Side-chain replacements in a nanobody modelled against ribosomal protein uS8

Target, small ribosomal subunit protein uS8: MKLLSQMFTTLRNGQLARKQIVLVPYSNFCWNILNVLLVHGYIQGIQKNNQTILIILKYIDGGPAIHELKQVSRSSQRVYKPWNRLNLYQQGLGIVLVSTSKGILPSAKAFEYKIGGEVLCQVF

Starting nanobody (VHH): DVQLVESGGGLVQPGGSLRLSCAASESITRYLYMAWYRQGPGEQRELVAVITRLDSTDYADSVKGRFTISRDNAKNMVYLLMSNLRPEDTAVYYCNRDGRDPWGQGTQVTVSS

The site lay on the target's strands, where I21, V22, L23, L54 and I56 offered hydrophobic surface alongside the polar Q47 and N49. Loops supplied K19, Q20 and N50. The starting nanobody met this surface with L32 and Y33 of CDR1, with V50, T52, L54, S56 and D58 of CDR2, and with framework residues Y37, Q44, R45 and L47. Numbering runs sequentially along each chain and follows no antibody scheme.

Every structure and binding outcome here came from computation, not from experiment. Each step made one or more replacements in the nanobody and was compared with the running best, which at first was the starting design.

1. L32F was tried, and predicted binding dropped. The binder's L32 had rested against target I56, one aliphatic side chain on another. Phenylalanine kept the hydrophobic character but added a larger, flat ring. The variant could not be placed reliably on the target, so its contacts offered no explanation, and leucine was retained.

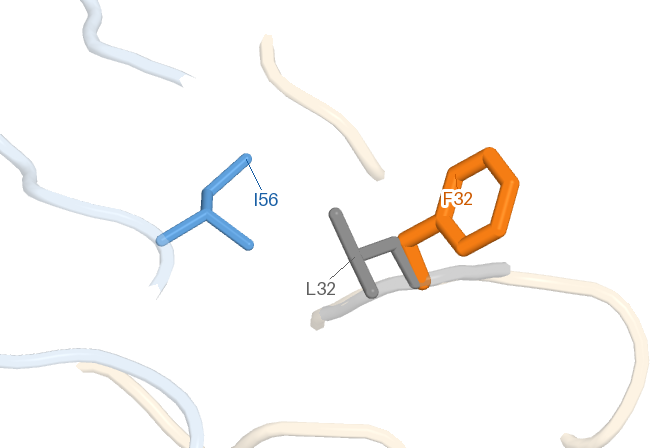
L32F near target I56, with the variant laid onto the earlier pose and the old side chain in gray, the new one in orange and the target in blue. These views use one predicted model apiece and draw its polar contacts as dashes; a bond that most other predictions lack is treated as absent in the text.

2. Following D58N, predicted binding was reduced. The binder's D58 had formed a salt bridge with target K19, lain against V22 and L23, and hydrogen bonded to the L23 backbone. Asparagine has nearly the same shape but no charge. No dependable pose emerged, though the similarity of the two side chains suggested that the charge mattered.

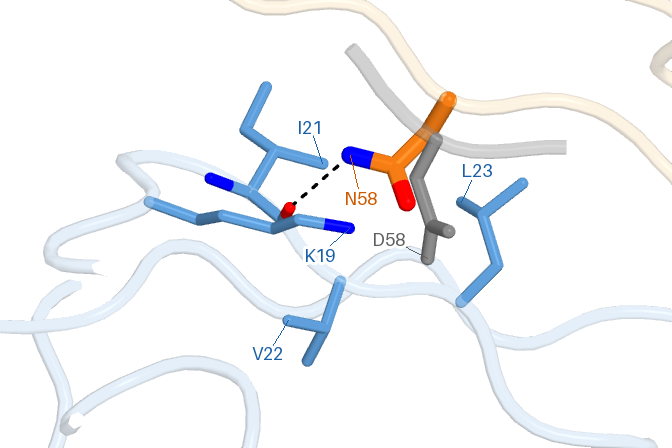
D58N with target K19, I21, V22 and L23.

3. Y33I pushed predicted binding sharply downward. The binder's Y33 had done two jobs, covering target I21 and L54 while hydrogen bonding to Q47. Isoleucine is hydrophobic but shorter, branched and without a polar tip. The variant's placement was uncertain; presumably isoleucine could not span the same surface.

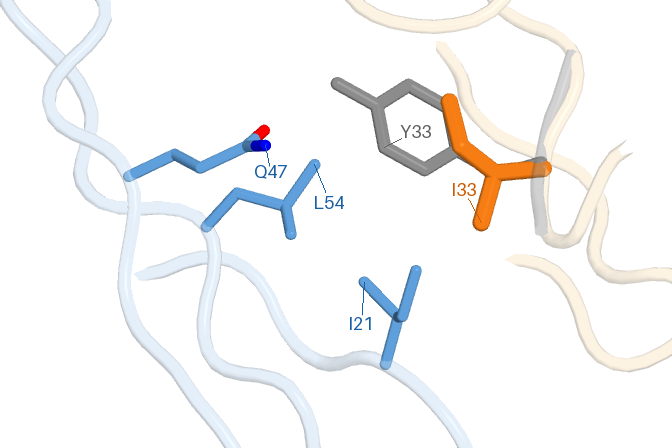
Y33I laid onto the earlier pose, beside target I21, Q47 and L54.

4. L32I/Y33D/T52S was evaluated, and the prediction was strongly unfavorable. The original residues had together contacted target Q20, I21, Q47, L54 and I56. Aspartate brought a charge to where a ring had covered hydrophobic side chains, serine removed threonine's methyl group, and isoleucine moved the branch point at 32. With three changes and no trustworthy pose, the loss could not be assigned to any one.

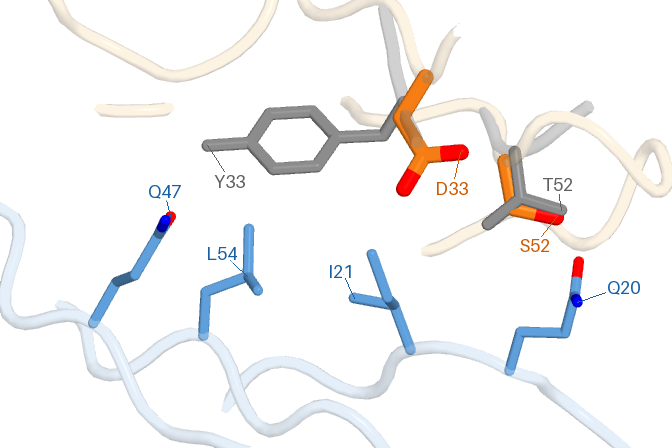
Y33D and T52S laid onto the earlier pose, with target Q20, I21, Q47 and L54.

5. When Y33W was tried, modelled binding fell. Tryptophan preserved an aromatic surface for target I21 and L54, but it is wider than tyrosine and carries its hydrogen-bond donor in a different place. The model did not settle on a binding geometry. Aromatic character alone appeared insufficient at this position.

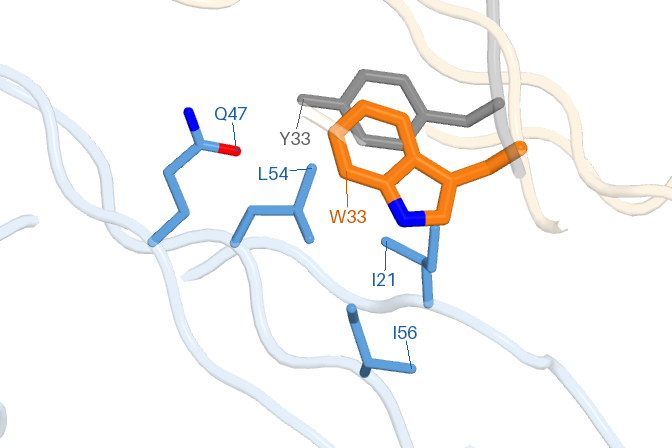
Y33W among target I21, Q47, L54 and I56.

6. After T52P, binding was predicted to be weaker. The binder's T52 had touched target Q20 and I21 and hydrogen bonded to Q20. Proline removes both the hydroxyl and the backbone NH, and it restricts the chain's conformation. It may have distorted CDR2, although the pose was too uncertain to show this.

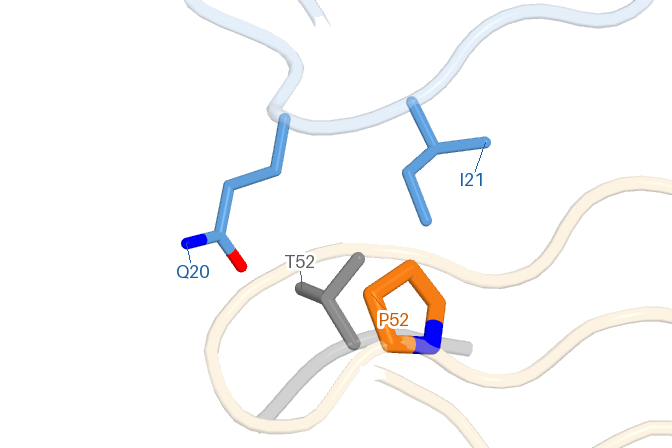
T52P beside target Q20 and I21.

7. T57K moved predicted binding downward. The binder's T57 had only grazed target K19. A lysine here would add positive charge near that target lysine and replace a residue well suited to a strand. Either might have been costly, but no reliable complex was available to distinguish them, and the running best remained the starting design.

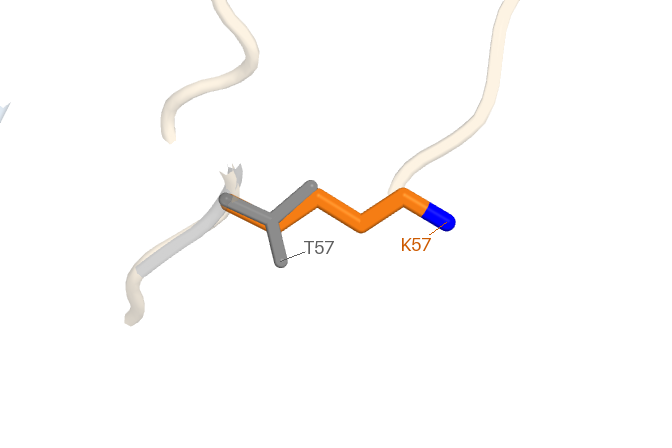
T57K, with no target residue close enough to be drawn.

8. For L54Y/S56Y/Y59Q, the computed verdict on binding was strongly unfavorable. The binder's L54 and S56 had both lain against target Q20, with S56 also hydrogen bonding to its backbone, while Y59 had just brushed L23. Two tyrosines may have crowded the target loop around Q20. The variant had no well-defined pose, however, and the three effects could not be separated.

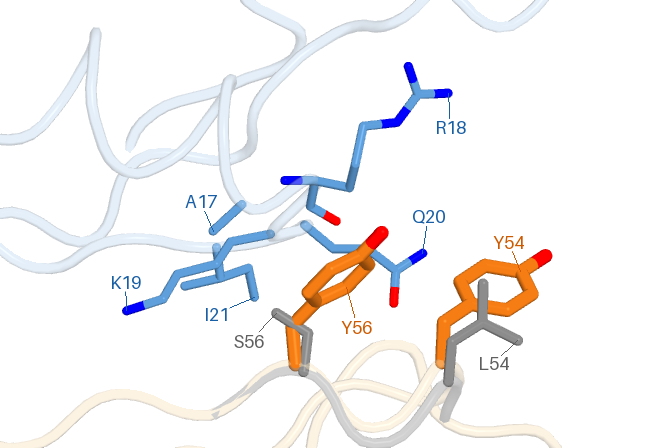
S56Y and L54Y laid onto the earlier pose, next to target residues A17 through I21.

9. R30N/T52A/R53N was tried, and predicted binding rose. Neither arginine had made a consistent contact with the target; N30 likewise made none, and N53 lightly touched target Q20. A52 kept threonine's contacts with Q20 and I21 but gave up its hydrogen bond, and the binder's L54 lost contact with Q20. These changes did not obviously explain a gain. Removing two positive charges may have suited a basic target, or alanine may have fitted more easily. All three replacements entered the running best, with none individually credited.

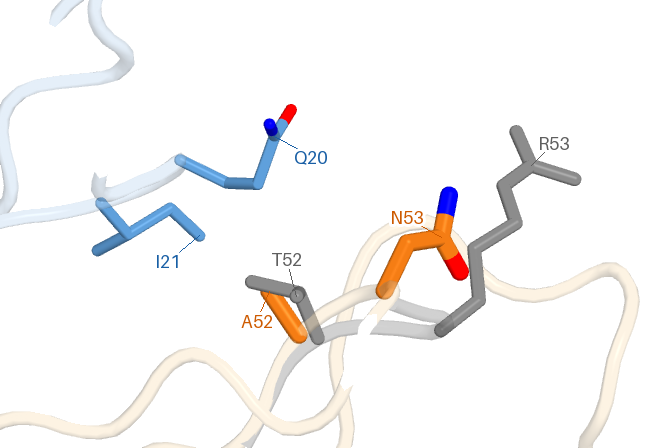
T52A and R53N with target Q20 and I21.

10. Following A52S, modelled binding was reduced. Serine restored a hydrogen bond to target Q20, and the binder's L54 regained its contact with that residue, but position 52 no longer touched I21. The comparison suggested that a small nonpolar group against I21 was worth more here than an added polar bond, which must repay the cost of stripping water from both partners. Alanine stayed.

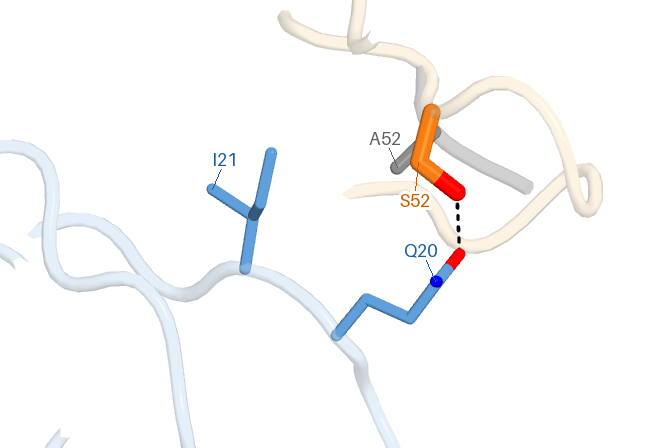
A52S beside target Q20 and I21.

11. Y33L/S56I/Y59R drove predicted binding far downward. Leucine could not reproduce the hydrogen bond from Y33 to target Q47, and isoleucine removed the hydroxyl at 56, where serine had bonded to the Q20 backbone. Arginine added a charge at a position that had only skimmed L23. The variant could not be docked with confidence. The result agreed with earlier losses at 33 without isolating that position.

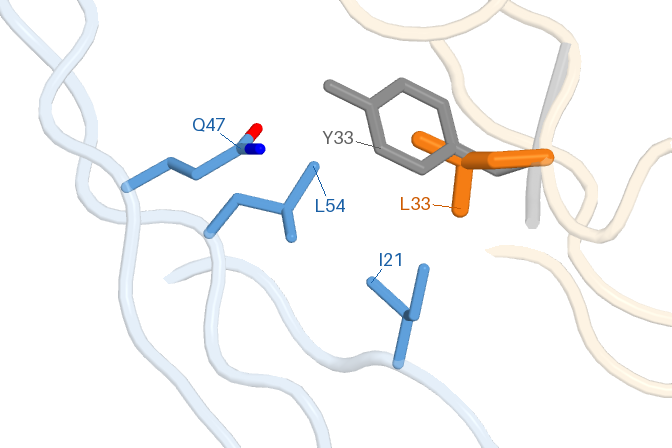
Y33L laid onto the earlier pose, with target I21, Q47 and L54.

12. V50N/D58T/Y59D was assessed, and the predicted effect was strongly unfavorable. The binder's V50 had sat against target I21 and L23, a hydrophobic setting poorly suited to an amide. Threonine at 58 removed the charge that paired with K19, and aspartate replaced the peripheral ring at 59. Both of the first two changes were plausible causes, but the binding geometry was unresolved and neither was tested alone.

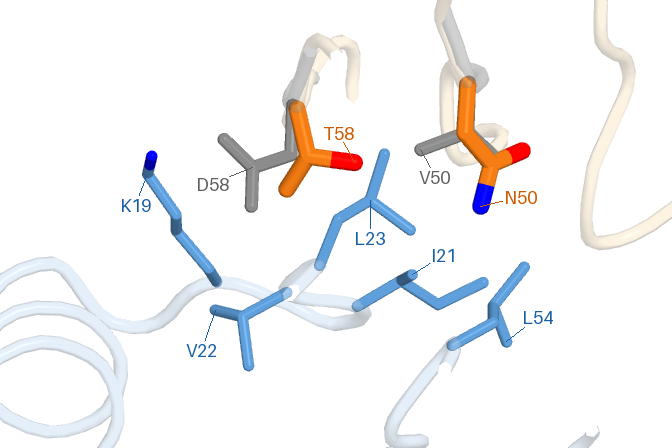
D58T and V50N laid onto the earlier pose, with target K19, I21, V22, L23 and L54.

13. With V50L, predicted binding dropped steeply. Leucine preserved the hydrophobic character facing target I21 and L23, adding just one carbon and shifting the branch outward. No convincing pose resulted. The size of the loss suggested a closely fitted space that required valine's compact shape as well as its nonpolar surface.

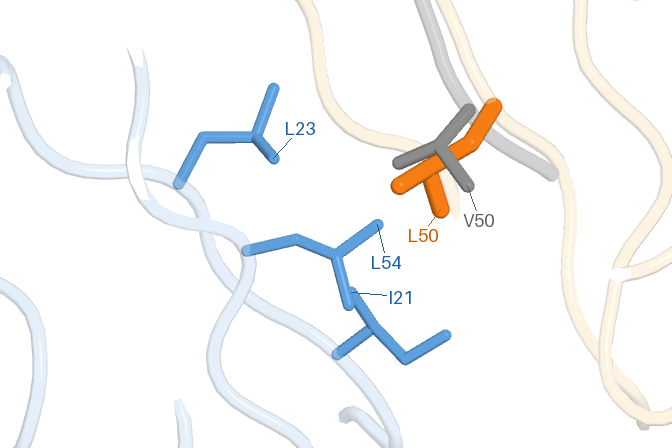
V50L with target I21, L23 and L54.

14. After Y33F, computed binding was weaker. The ring still covered target I21 and L54, but without the hydroxyl both the hydrogen bond and the contact with Q47 disappeared. The salt bridge between the binder's D58 and target K19 was also lost. The hydroxyl thus appeared to matter, perhaps partly by holding the wider interface in register, and tyrosine was kept.

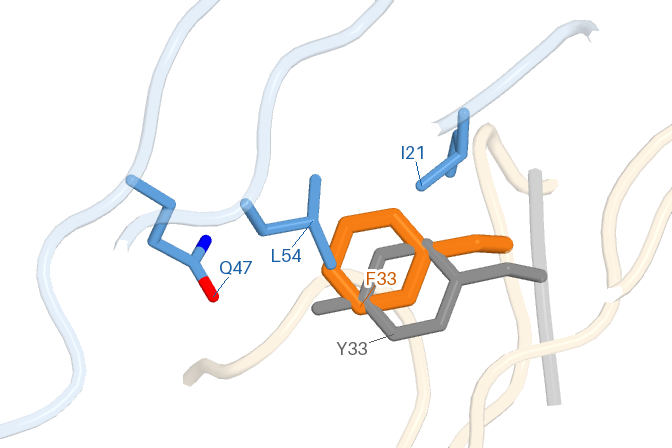
Y33F with target I21, Q47 and L54.

15. D55G pushed predicted binding upward. The binder's D55 had made no lasting contact with the target, and G55 only grazed target Q20. The larger changes were in its neighbors: the binder's L54 came against Q20 and formed a backbone hydrogen bond to it, while S56 exchanged its packing against Q20 for contact with K19. Glycine tolerates backbone angles that other residues disfavor, so it probably let the CDR2 turn settle against the target loop. G55 joined the running best.

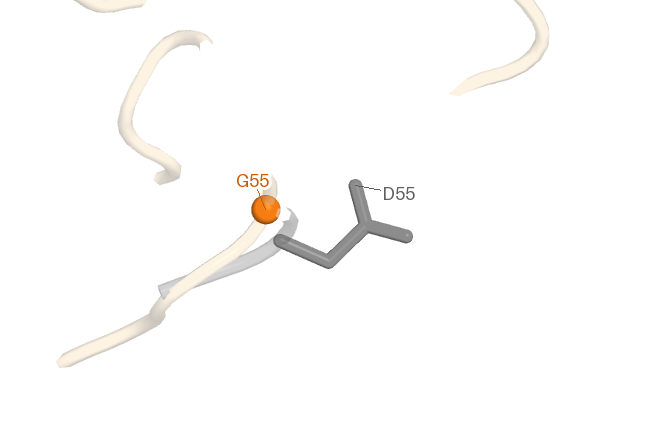
D55G, with no target residue near enough to be drawn.

16. M34W/A52S/N53R was evaluated, and the prediction was unfavorable. In the running best, the binder's N53 hydrogen bonded to target Q20, whereas arginine found no stable partner. S52 again lost the contact with I21 that alanine had made. Position 34 stayed clear of the target as either residue, although the binder's L32 made firmer contact with I56. The losses at 52 and 53 offered a likely explanation, but an internal effect of tryptophan could not be excluded.

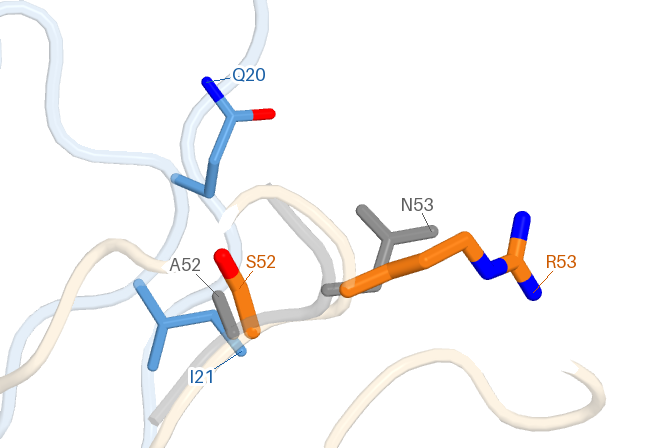
A52S and N53R beside target Q20 and I21.

17. Y33W was tried on the current running best, and predicted binding fell steeply. This time a pose was obtained, in which tryptophan lay against target I21, Q47 and L54 but made no hydrogen bond to Q47. Touching the same residues was apparently no substitute for tyrosine's particular shape and polar tip.

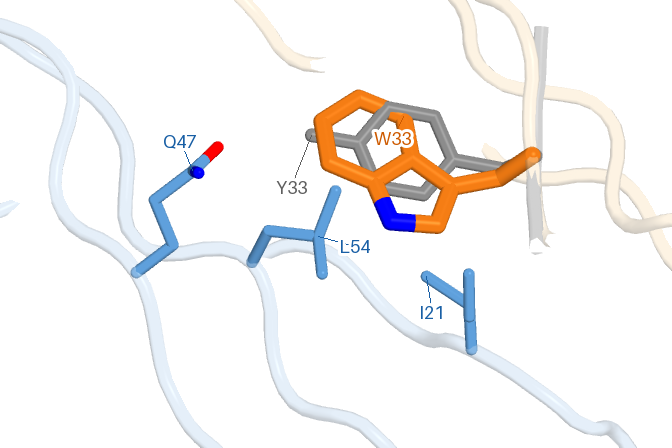
Y33W with target I21, Q47 and L54.

18. Following Y33H, predicted binding was greatly reduced. Histidine can form hydrogen bonds, but its ring is smaller and more polar than tyrosine's, and its reach is shorter. It may have been unable either to cover target I21 and L54 or to reach Q47. The variant's position on the target remained in doubt, and Y33 stayed.

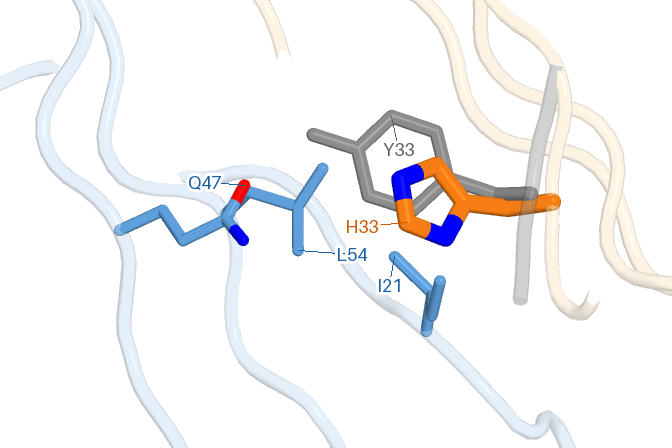
Y33H laid onto the earlier pose, with target I21, Q47 and L54.

19. L32F, made on the current running best, moved predicted binding upward. Leucine had by now been only brushing target I56, whereas phenylalanine lay against both I56 and I21. The binder's S56 also regained its packing against Q20. The ring probably helped by bridging two hydrophobic side chains. The same replacement had been predicted to weaken binding in step 1, so its value seemed to depend on the intervening changes at 30, 52, 53 and 55. F32 was carried forward.

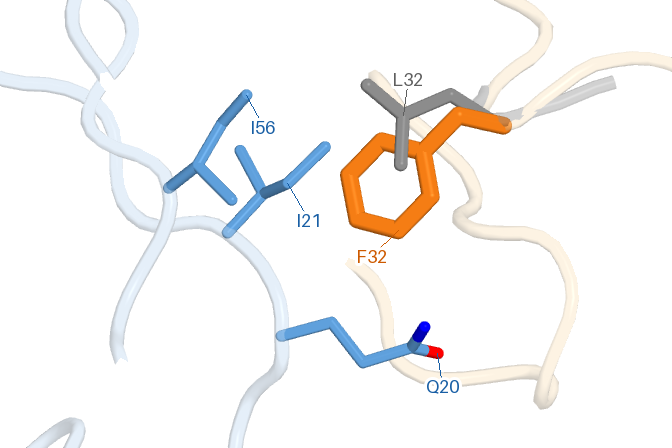
L32F with target Q20, I21 and I56.

The best design overall carried R30N/L32F/T52A/R53N/D55G. It was predicted to bind far better than the starting nanobody, and its modelled interface was of moderate confidence.

Final sequence: DVQLVESGGGLVQPGGSLRLSCAASESITNYFYMAWYRQGPGEQRELVAVIANLGSTDYADSVKGRFTISRDNAKNMVYLLMSNLRPEDTAVYYCNRDGRDPWGQGTQVTVSS

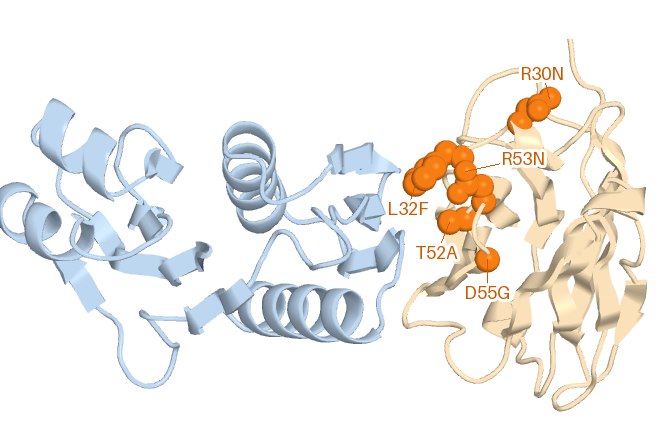
The final complex, with the target in pale blue, the binder in pale orange and the side chains that differ from the start as orange spheres.

The predictions favored a closely fitted hydrophobic cover centered on target I21, which the binder's F32, Y33, V50 and A52 all touched. Position 33 called for tyrosine, with a ring over target I21 and L54 and a hydroxyl for Q47; every alternative tried fared worse. Position 50 favored compact valine against I21 and L23, and position 52 favored alanine over serine. Phenylalanine at 32 reached both I21 and I56, but was favored only in the later background.

Around this core, the predictions favored polar anchors: an acidic D58 for target K19 and the L23 backbone, and N53, S56 and the backbone of the binder's L54 for Q20, apparently helped by glycine at 55. Framework residues Y37, Q44, R45 and L47 completed the interface at target L23, N49 and N50, though none was varied. The changes to avoid were replacing Y33, enlarging V50, neutralizing D58, and placing proline or serine at 52 or lysine at 57. Bulky residues at 54 and 56 were also suspect, although they were tried only in combination.